# Side-chain swaps in a minibinder against an elongation factor P hydroxylase

The target was the translation elongation factor P Lys34 hydroxylase of a Xanthomonadales bacterium, or possibly one domain of it.

Target sequence: MIKLSKFVQLLNENYLSQYNTKITGGFDEPFYQASKGINQAEIRFAHDYIRSALHELAHWCVAGVKRRKIDDFGYWYAADGRSQKQQDRFFKLEIVPQAIEWSFSLICGVRFEASVDNLNNQITGIDEFKFNLNKQLELYLKQGFPKRTKEIIQLLAKYQGIKAPHTFLDENHQQPSLSYSQIYKNTSEGSKA

The site combined a loop rich in aromatic and acidic residues with helices bearing basic and aliphatic side chains. The binder was a 63-residue protein with four helices.

Starting binder: MEGFNKFKGMTSEELYAEGLIHFTLKYKDPEYASEGSPPVTNEEIKEMAAEFVKDVKKALAKQ

This is the structural model for those sequences.
Amino acid sequence: MIKLSKFVQLLNENYLSQYNTKITGGFDEPFYQASKGINQAEIRFAHDYIRSALHELAHWCVAGVKRRKIDDFGYWYAADGRSQKQQDRFFKLEIVPQAIEWSFSLICGVRFEASVDNLNNQITGIDEFKFNLNKQLELYLKQGFPKRTKEIIQLLAKYQGIKAPHTFLDENHQQPSLSYSQIYKNTSEGSKA
Amino acid sequence: MEGFNKFKGMTSEELYAEGLIHFTLKYKDPEYASEGSPPVTNEEIKEMAAEFVKDVKKALAKQ
Repeated sequence: MIKLSKFVQLLNENYLSQYNTKITGGFDEPFYQASKGINQAEIRFAHDYIRSALHELAHWCVAGVKRRKIDDFGYWYAADGRSQKQQDRFFKLEIVPQAIEWSFSLICGVRFEASVDNLNNQITGIDEFKFNLNKQLELYLKQGFPKRTKEIIQLLAKYQGIKAPHTFLDENHQQPSLSYSQIYKNTSEGSKA
Repeated sequence: MEGFNKFKGMTSEELYAEGLIHFTLKYKDPEYASEGSPPVTNEEIKEMAAEFVKDVKKALAKQ
């Protein structure tokens, strides 16, 4: 299992700087701050939670050039929890970034928990979401990962001593774990990593 | 919702416009589609912007 400080150091020193970007913890909430003047863009993750760092990095990997030029407040929060329609849309839009997060988690030796991020409402469609995450990862293994995702997998695998990351991911993605907690509040395991 | 404080004092029309810009830049970006993400319609963008207005107002009212 990779330590958070090494994860942050590795990404900042060996990858993100080419995009004028850094990844930083210690915040109350995640946030992407676009570059401004002399300041690098900043991928901000919650507190010292490695799962928050992996989640935000995965979302960065799917953000296009135009998207990365403006701040991203990570909207899909409903103050009293999501309606079923909002939850279904959340699931649809999270398949790709959470499949990427799952791939990074496996390479890092971090337990992946599919986030449903629902505060107090009933949840349906969870089994379908887990199934679709697995299918998405299988698609990446069959057709290739997107550029930034692939490059980050290769960097993390090199540090972890994983010589064949494709084979490793293929063998180890059988069933994603699930968490009902908010993405950043399931923290005790993340803090120990 | 600390991330919503930047929207304090905006009218519903201003918030809706912000939501449209945010979701369009996020989900209509050609790079988003090339990453394998599902297509997002203009109608879905409008729905998300309307929900954004409601959620921002609700979150700020709790402050």

All structures and effects on binding described here came from computation, and none was measured. Each mutant was compared with the parent, the best design up to that point. Target residues are identified as such; all others belong to the binder.

## 1. K6S+F23W

K6 in helix 1 grazed target D71, and F23 in helix 2 rested on target Y75. K6S+F23W left the ranking essentially unchanged, and the parent stayed. W23 reached target F73 as well as Y75, but S6 held no steady contact, and D29 and E31 left target G64. These losses may have offset the larger ring.

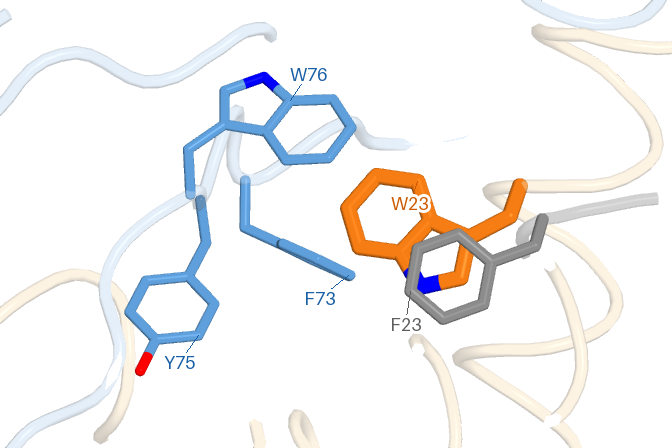
F23W beside target F73, Y75 and W76, with the old side chain gray, the new one orange and target residues blue. The close-ups each come from a single predicted structure, whose polar contacts are dashed; the text follows the consensus of the predictions, so the two can differ.

## 2. E35S

E35 in helix 3 only brushed target Y140. E35S brought a predicted gain and became the parent. Residue 35 now made a backbone hydrogen bond to target Y140, perhaps because a small, neutral side chain allowed a closer approach.

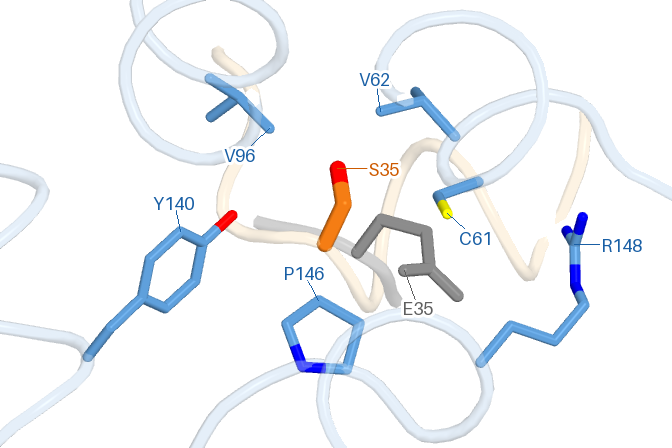
E35S near target V62, Y140 and P146.

## 3. K6I+L25I

K6 now paired with target D71 and lay against target F73, while L25 in helix 2 covered target K66 and I70. K6I+L25I ranked worse. I6 lost both contacts, whereas I25 added target R67. The missing salt bridge or isoleucine's lower helix propensity could have been responsible.

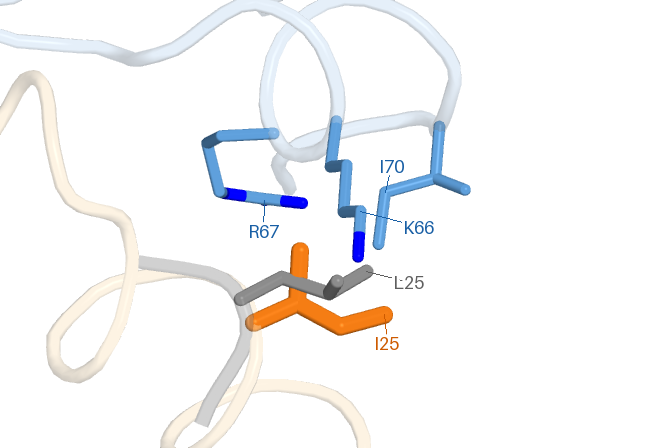
L25I against target K66, R67 and I70.

## 4. F4Y

F4 in helix 1 had no stable partner on the target. F4Y made no appreciable difference and was not kept. The tyrosine met target F73, but this aromatic contact apparently added little.

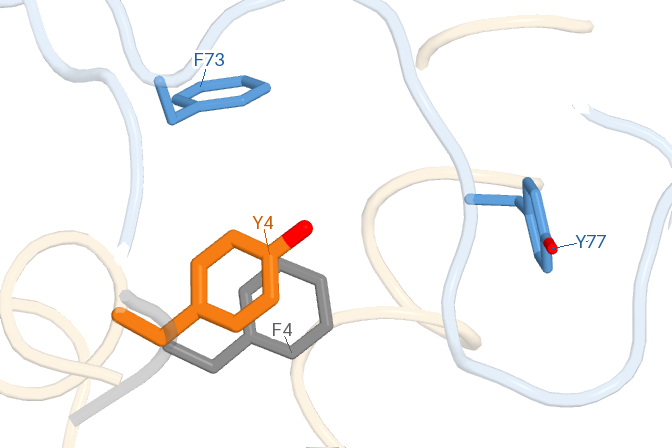
F4Y with target F73 and Y77.

## 5. F4M+F23L+E44N

This mutant replaced the unengaged F4, the F23 ring on target Y75, and E44 in helix 4, which formed a salt bridge with target K92. The modelled interface deteriorated sharply. The binder shifted, L23 and, marginally, M4 met target W76, and N44 made no lasting contact. Removing an aromatic contact and a charge pair together plausibly unsettled the pose.

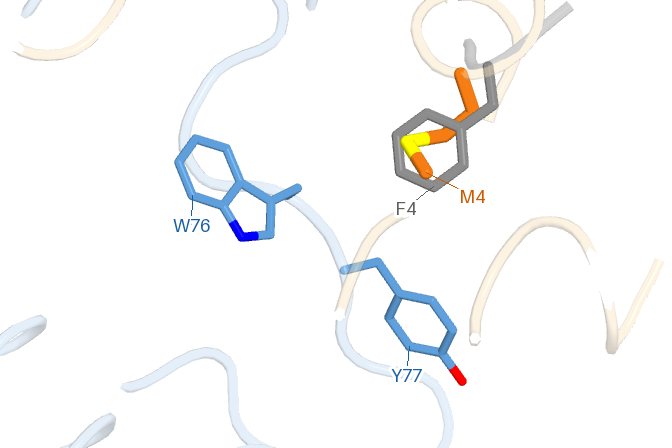
F4M near target W76 and Y77.

## 6. E31A+V40I+E51Q

E31 in helix 3 contacted target G64 and V65 and paired with target R68 and R148. Loop residue V40 grazed target L93, and E51 in helix 4 engaged target Q86 and R89. The mutant ranked about level with the parent, which was retained. In a shifted pose, A31 barely reached the target, I40 lay on target R89 and L93, and Q51 hydrogen-bonded to target Q86. New contacts seemingly balanced the lost salt bridges.

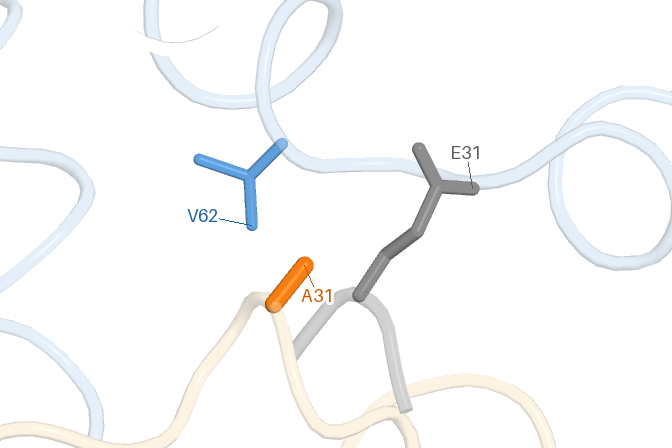
E31A near target V62, with the old binder laid onto the new pose.

## 7. F23Q+K26L+Y27I

Along helix 2, F23, K26 and Y27 rested on target Y75, R67 and L93, respectively. Swapping all three caused a large predicted loss. The binder could not be placed reliably, so its new contacts were unknown. Removal of two aromatic rings from the binding face was a plausible cause.

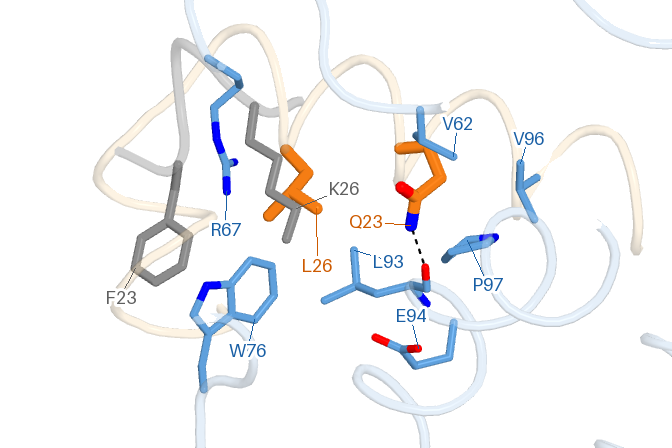
K26L and F23Q with target R67, W76 and L93.

## 8. K6Q

K6Q neutralized the lysine that contacted target D71 and F73. Predicted binding scarcely changed, and the parent remained. Q6 only skimmed target F73, while F4, H22 and F52 gained contact with that ring. The salt bridge thus appeared dispensable, at least when other packing took its place.

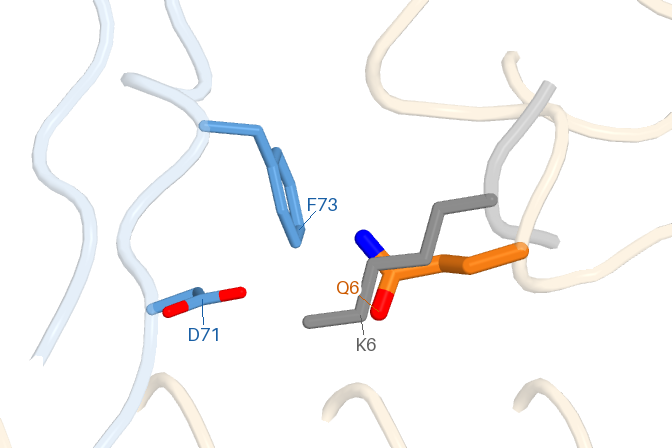
K6Q beside target D71 and F73.

## 9. P39V+V40I+E51R

Loop residue P39 made a backbone hydrogen bond to target K92, V40 brushed target L93, and E51 paired with target R89. The three swaps were predicted to diminish binding. I40 settled on target L93 and R51 engaged target D80, G81 and Q86, but the former bonds of P39 and E51 disappeared. Their loss, or a looser loop without proline, may have outweighed the additions.

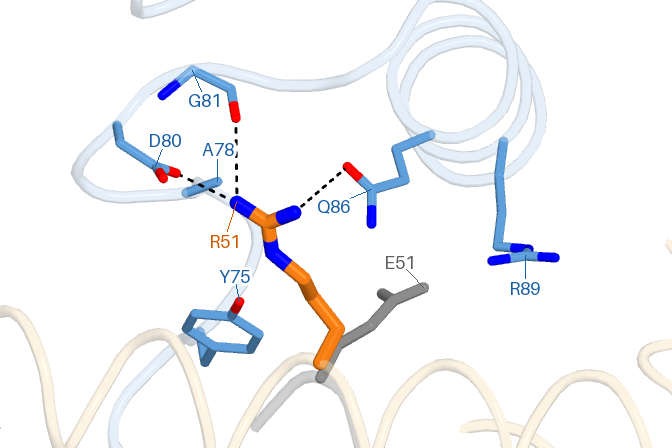
E51R among target D80, G81, Q86 and R89.

## 10. E2D+D29H

E2 in helix 1 sat near the like-charged target D28, and loop residue D29 lay against target G64. E2D+D29H ranked far worse. With no dependable pose, contacts could not explain the result.

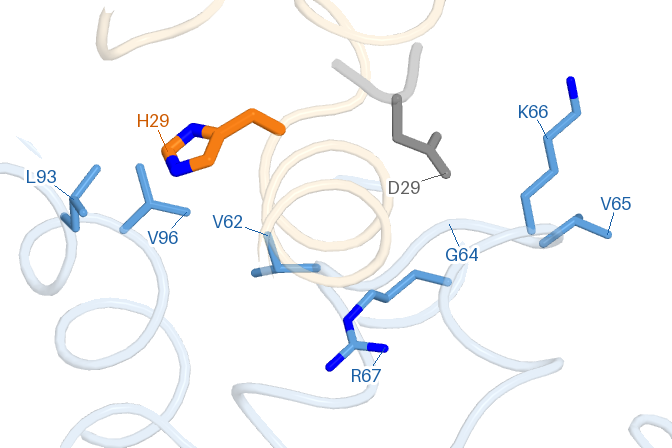
D29H near target G64 and V65, with the mutant laid onto the earlier design's pose.

## 11. G3H+Y32W+D55N

G3 in helix 1 barely reached target F73, Y32 in helix 3 grazed target V62 and L93, and D55 in helix 4 touched target Y77 and A78. The modelled interface improved, and all three swaps were carried forward. H3 packed against target F31 and F73, W32 sat firmly on target V62 and L93, and N55 hydrogen-bonded to the backbone of target Y77. Larger side chains probably filled loose spots, although no swap could be credited alone.

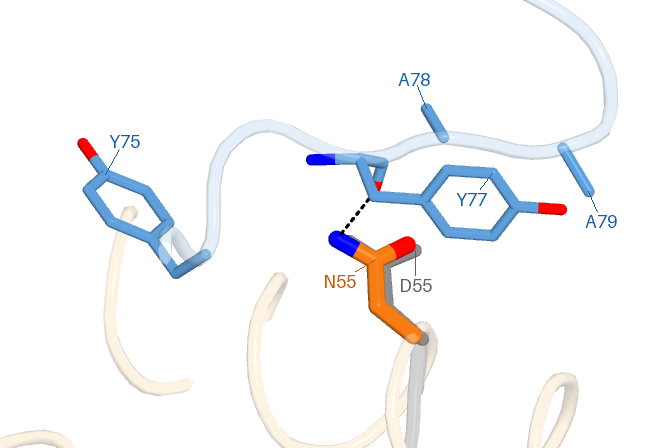
D55N beside target Y75, Y77, A78 and A79.

## 12. L25Q+Y27Q

L25 spanned target K66, R67 and I70, and Y27 leaned on target L93. Glutamine at both positions produced a predicted loss. Q25 kept only target I70, and Q27 had no steady partner. The polar amides were presumably poorer matches for these aliphatic surfaces.

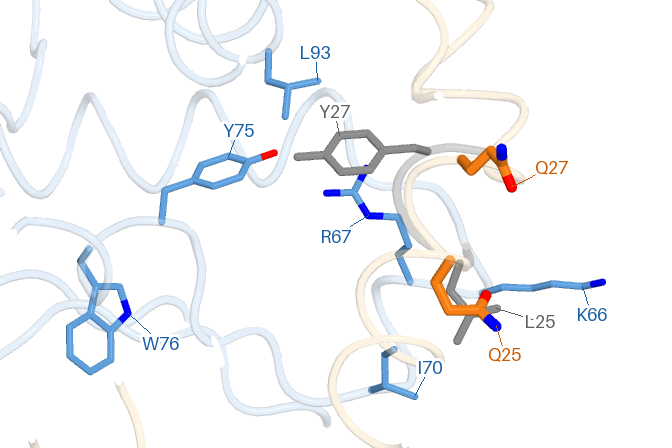
L25Q and Y27Q with target K66, R67, I70 and L93.

## 13. F4N+G36L+P39A

F4 now touched target F73. In the loop, G36 skimmed target V96 and Q136, and the P39 backbone bonded to target K92. This mutant ranked worse. L36 reached target K135, Q136 and L139, but N4 and A39 disengaged. Replacing both glycine and proline may also have disturbed the loop's shape.

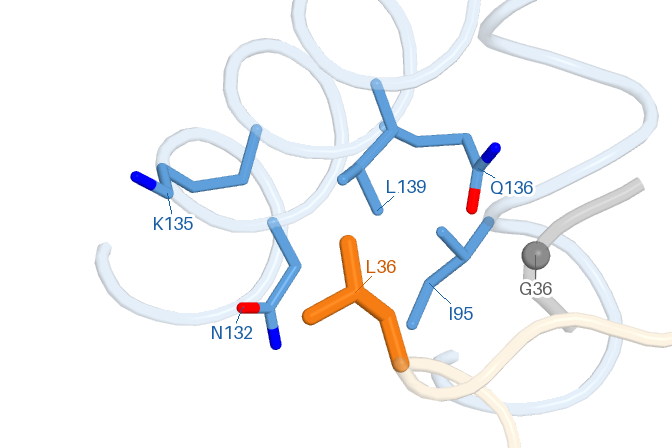
G36L near target K135, Q136 and L139, with the old binder laid onto the new pose.

## 14. S34K+S37G

S34 in helix 3 lacked a steady contact, and loop residue S37 rested on target V96. S34K+S37G was predicted to boost binding and became the parent. K34 remained unengaged and G37 merely brushed target V96, so direct contacts did not explain the gain. Elsewhere, F23 gained target W76 and E31 gained target V62 and A63, possibly because glycine let the binder resettle.

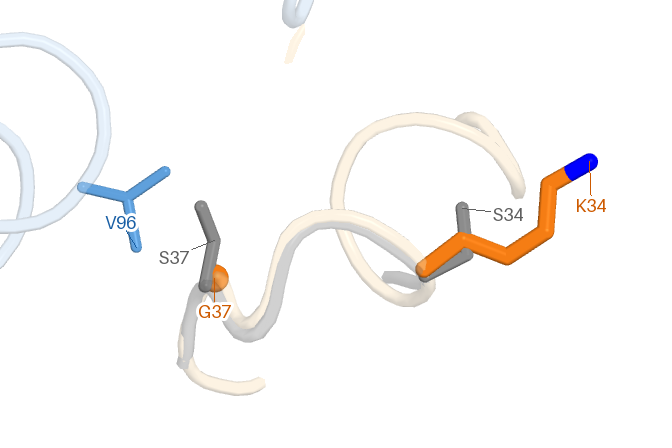
S37G and S34K with target V96.

## 15. F7L+L25R+K58Y

F7 in helix 1 contacted target F73 and Y75, L25 covered target K66, R67 and I70, and K58 in helix 4 paired with target D80. The ranking hardly moved, so the parent stood. L7 kept only target F73, and Y58 traded the salt bridge for contact with target A79. R25 preserved leucine's contacts, probably through its aliphatic stem, and added a possibly compensating hydrogen bond to the backbone of target K66.

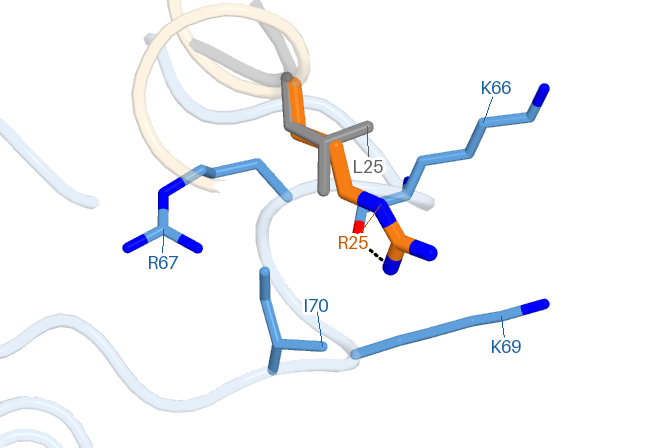
L25R against target K66, R67 and I70.

## 16. K6L+S35P

K6 engaged target D71 and F73, while S35 nestled against target V62 and P146 and bonded to target Y140. A large predicted loss followed K6L+S35P. L6 moved to target F31, and P35 still touched target Y140 but redirected its backbone bond to target Q136. Because other swaps of K6 had been tolerated, distortion of helix 3 by proline seemed the likelier cause.

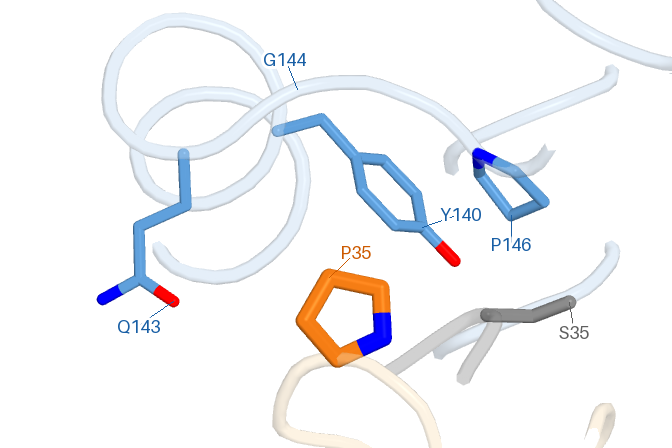
S35P near target Y140 and P146, with the old binder laid onto the new pose.

## 17. E2D+G37S+P38D

E2 and G37 lightly touched target E29 and V96, respectively, and loop residue P38 lay on target K92. The modelled interface deteriorated markedly. D2 was unengaged, S37 still only grazed target V96, and D38 barely met target K92 despite its opposite charge. Losing proline's packing and rigidity may have mattered, although E2D had also appeared in mutant 10 and could not be excluded.

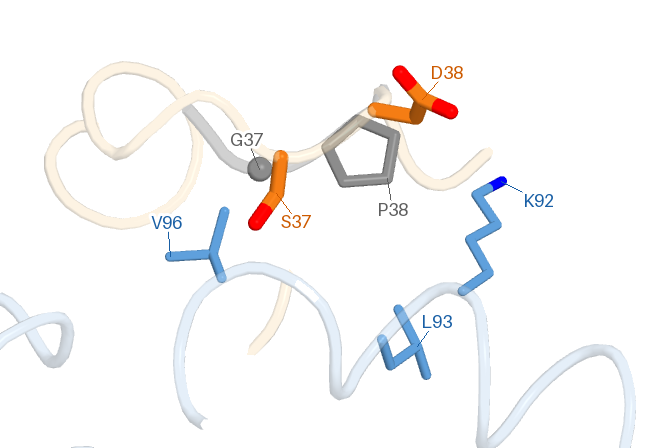
P38D and G37S near target K92, L93 and V96.

## The final design and the target's preferences

The best design was mutant 14, which carried G3H+Y32W+S34K+E35S+S37G+D55N. It ranked far better than the start, and its interface was predicted with confidence.

Final binder: MEHFNKFKGMTSEELYAEGLIHFTLKYKDPEWAKSGGPPVTNEEIKEMAAEFVKNVKKALAKQ

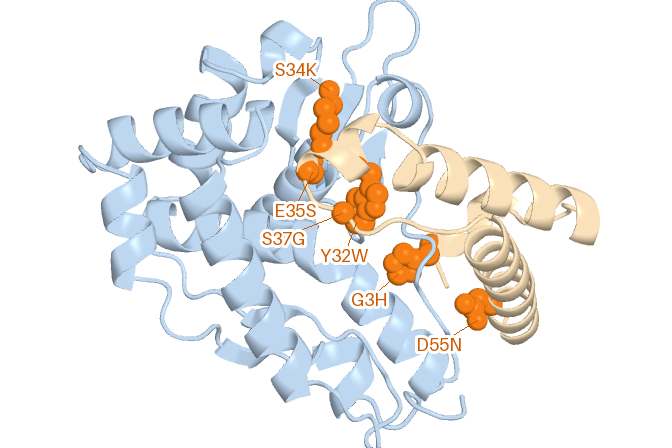
The final complex, with the target pale blue, the binder pale orange and side chains that differ from the start as orange spheres.

The predictions favored aromatic side chains at binder positions 7 and 23, against the target loop carrying F73, Y75 and W76, and at 27 and 32, against target L93. Position 25 suited leucine or long-stemmed arginine across target K66, R67 and I70. In helix 4, M48 packed among target W76, R89 and L93, acidic E44, E47 and E51 faced target K92 and R89, and N55 bonded to the target backbone. Small residues were preferred at 35 and 37, although only E35S gave a gain in isolation.

The predictions disfavored combinations that removed the rings at 23 or 27, replaced P38 or P39, put proline at 35, or joined E2D with D29H. Added contacts alone did not ensure a better rank, particularly where a loop proline was given up.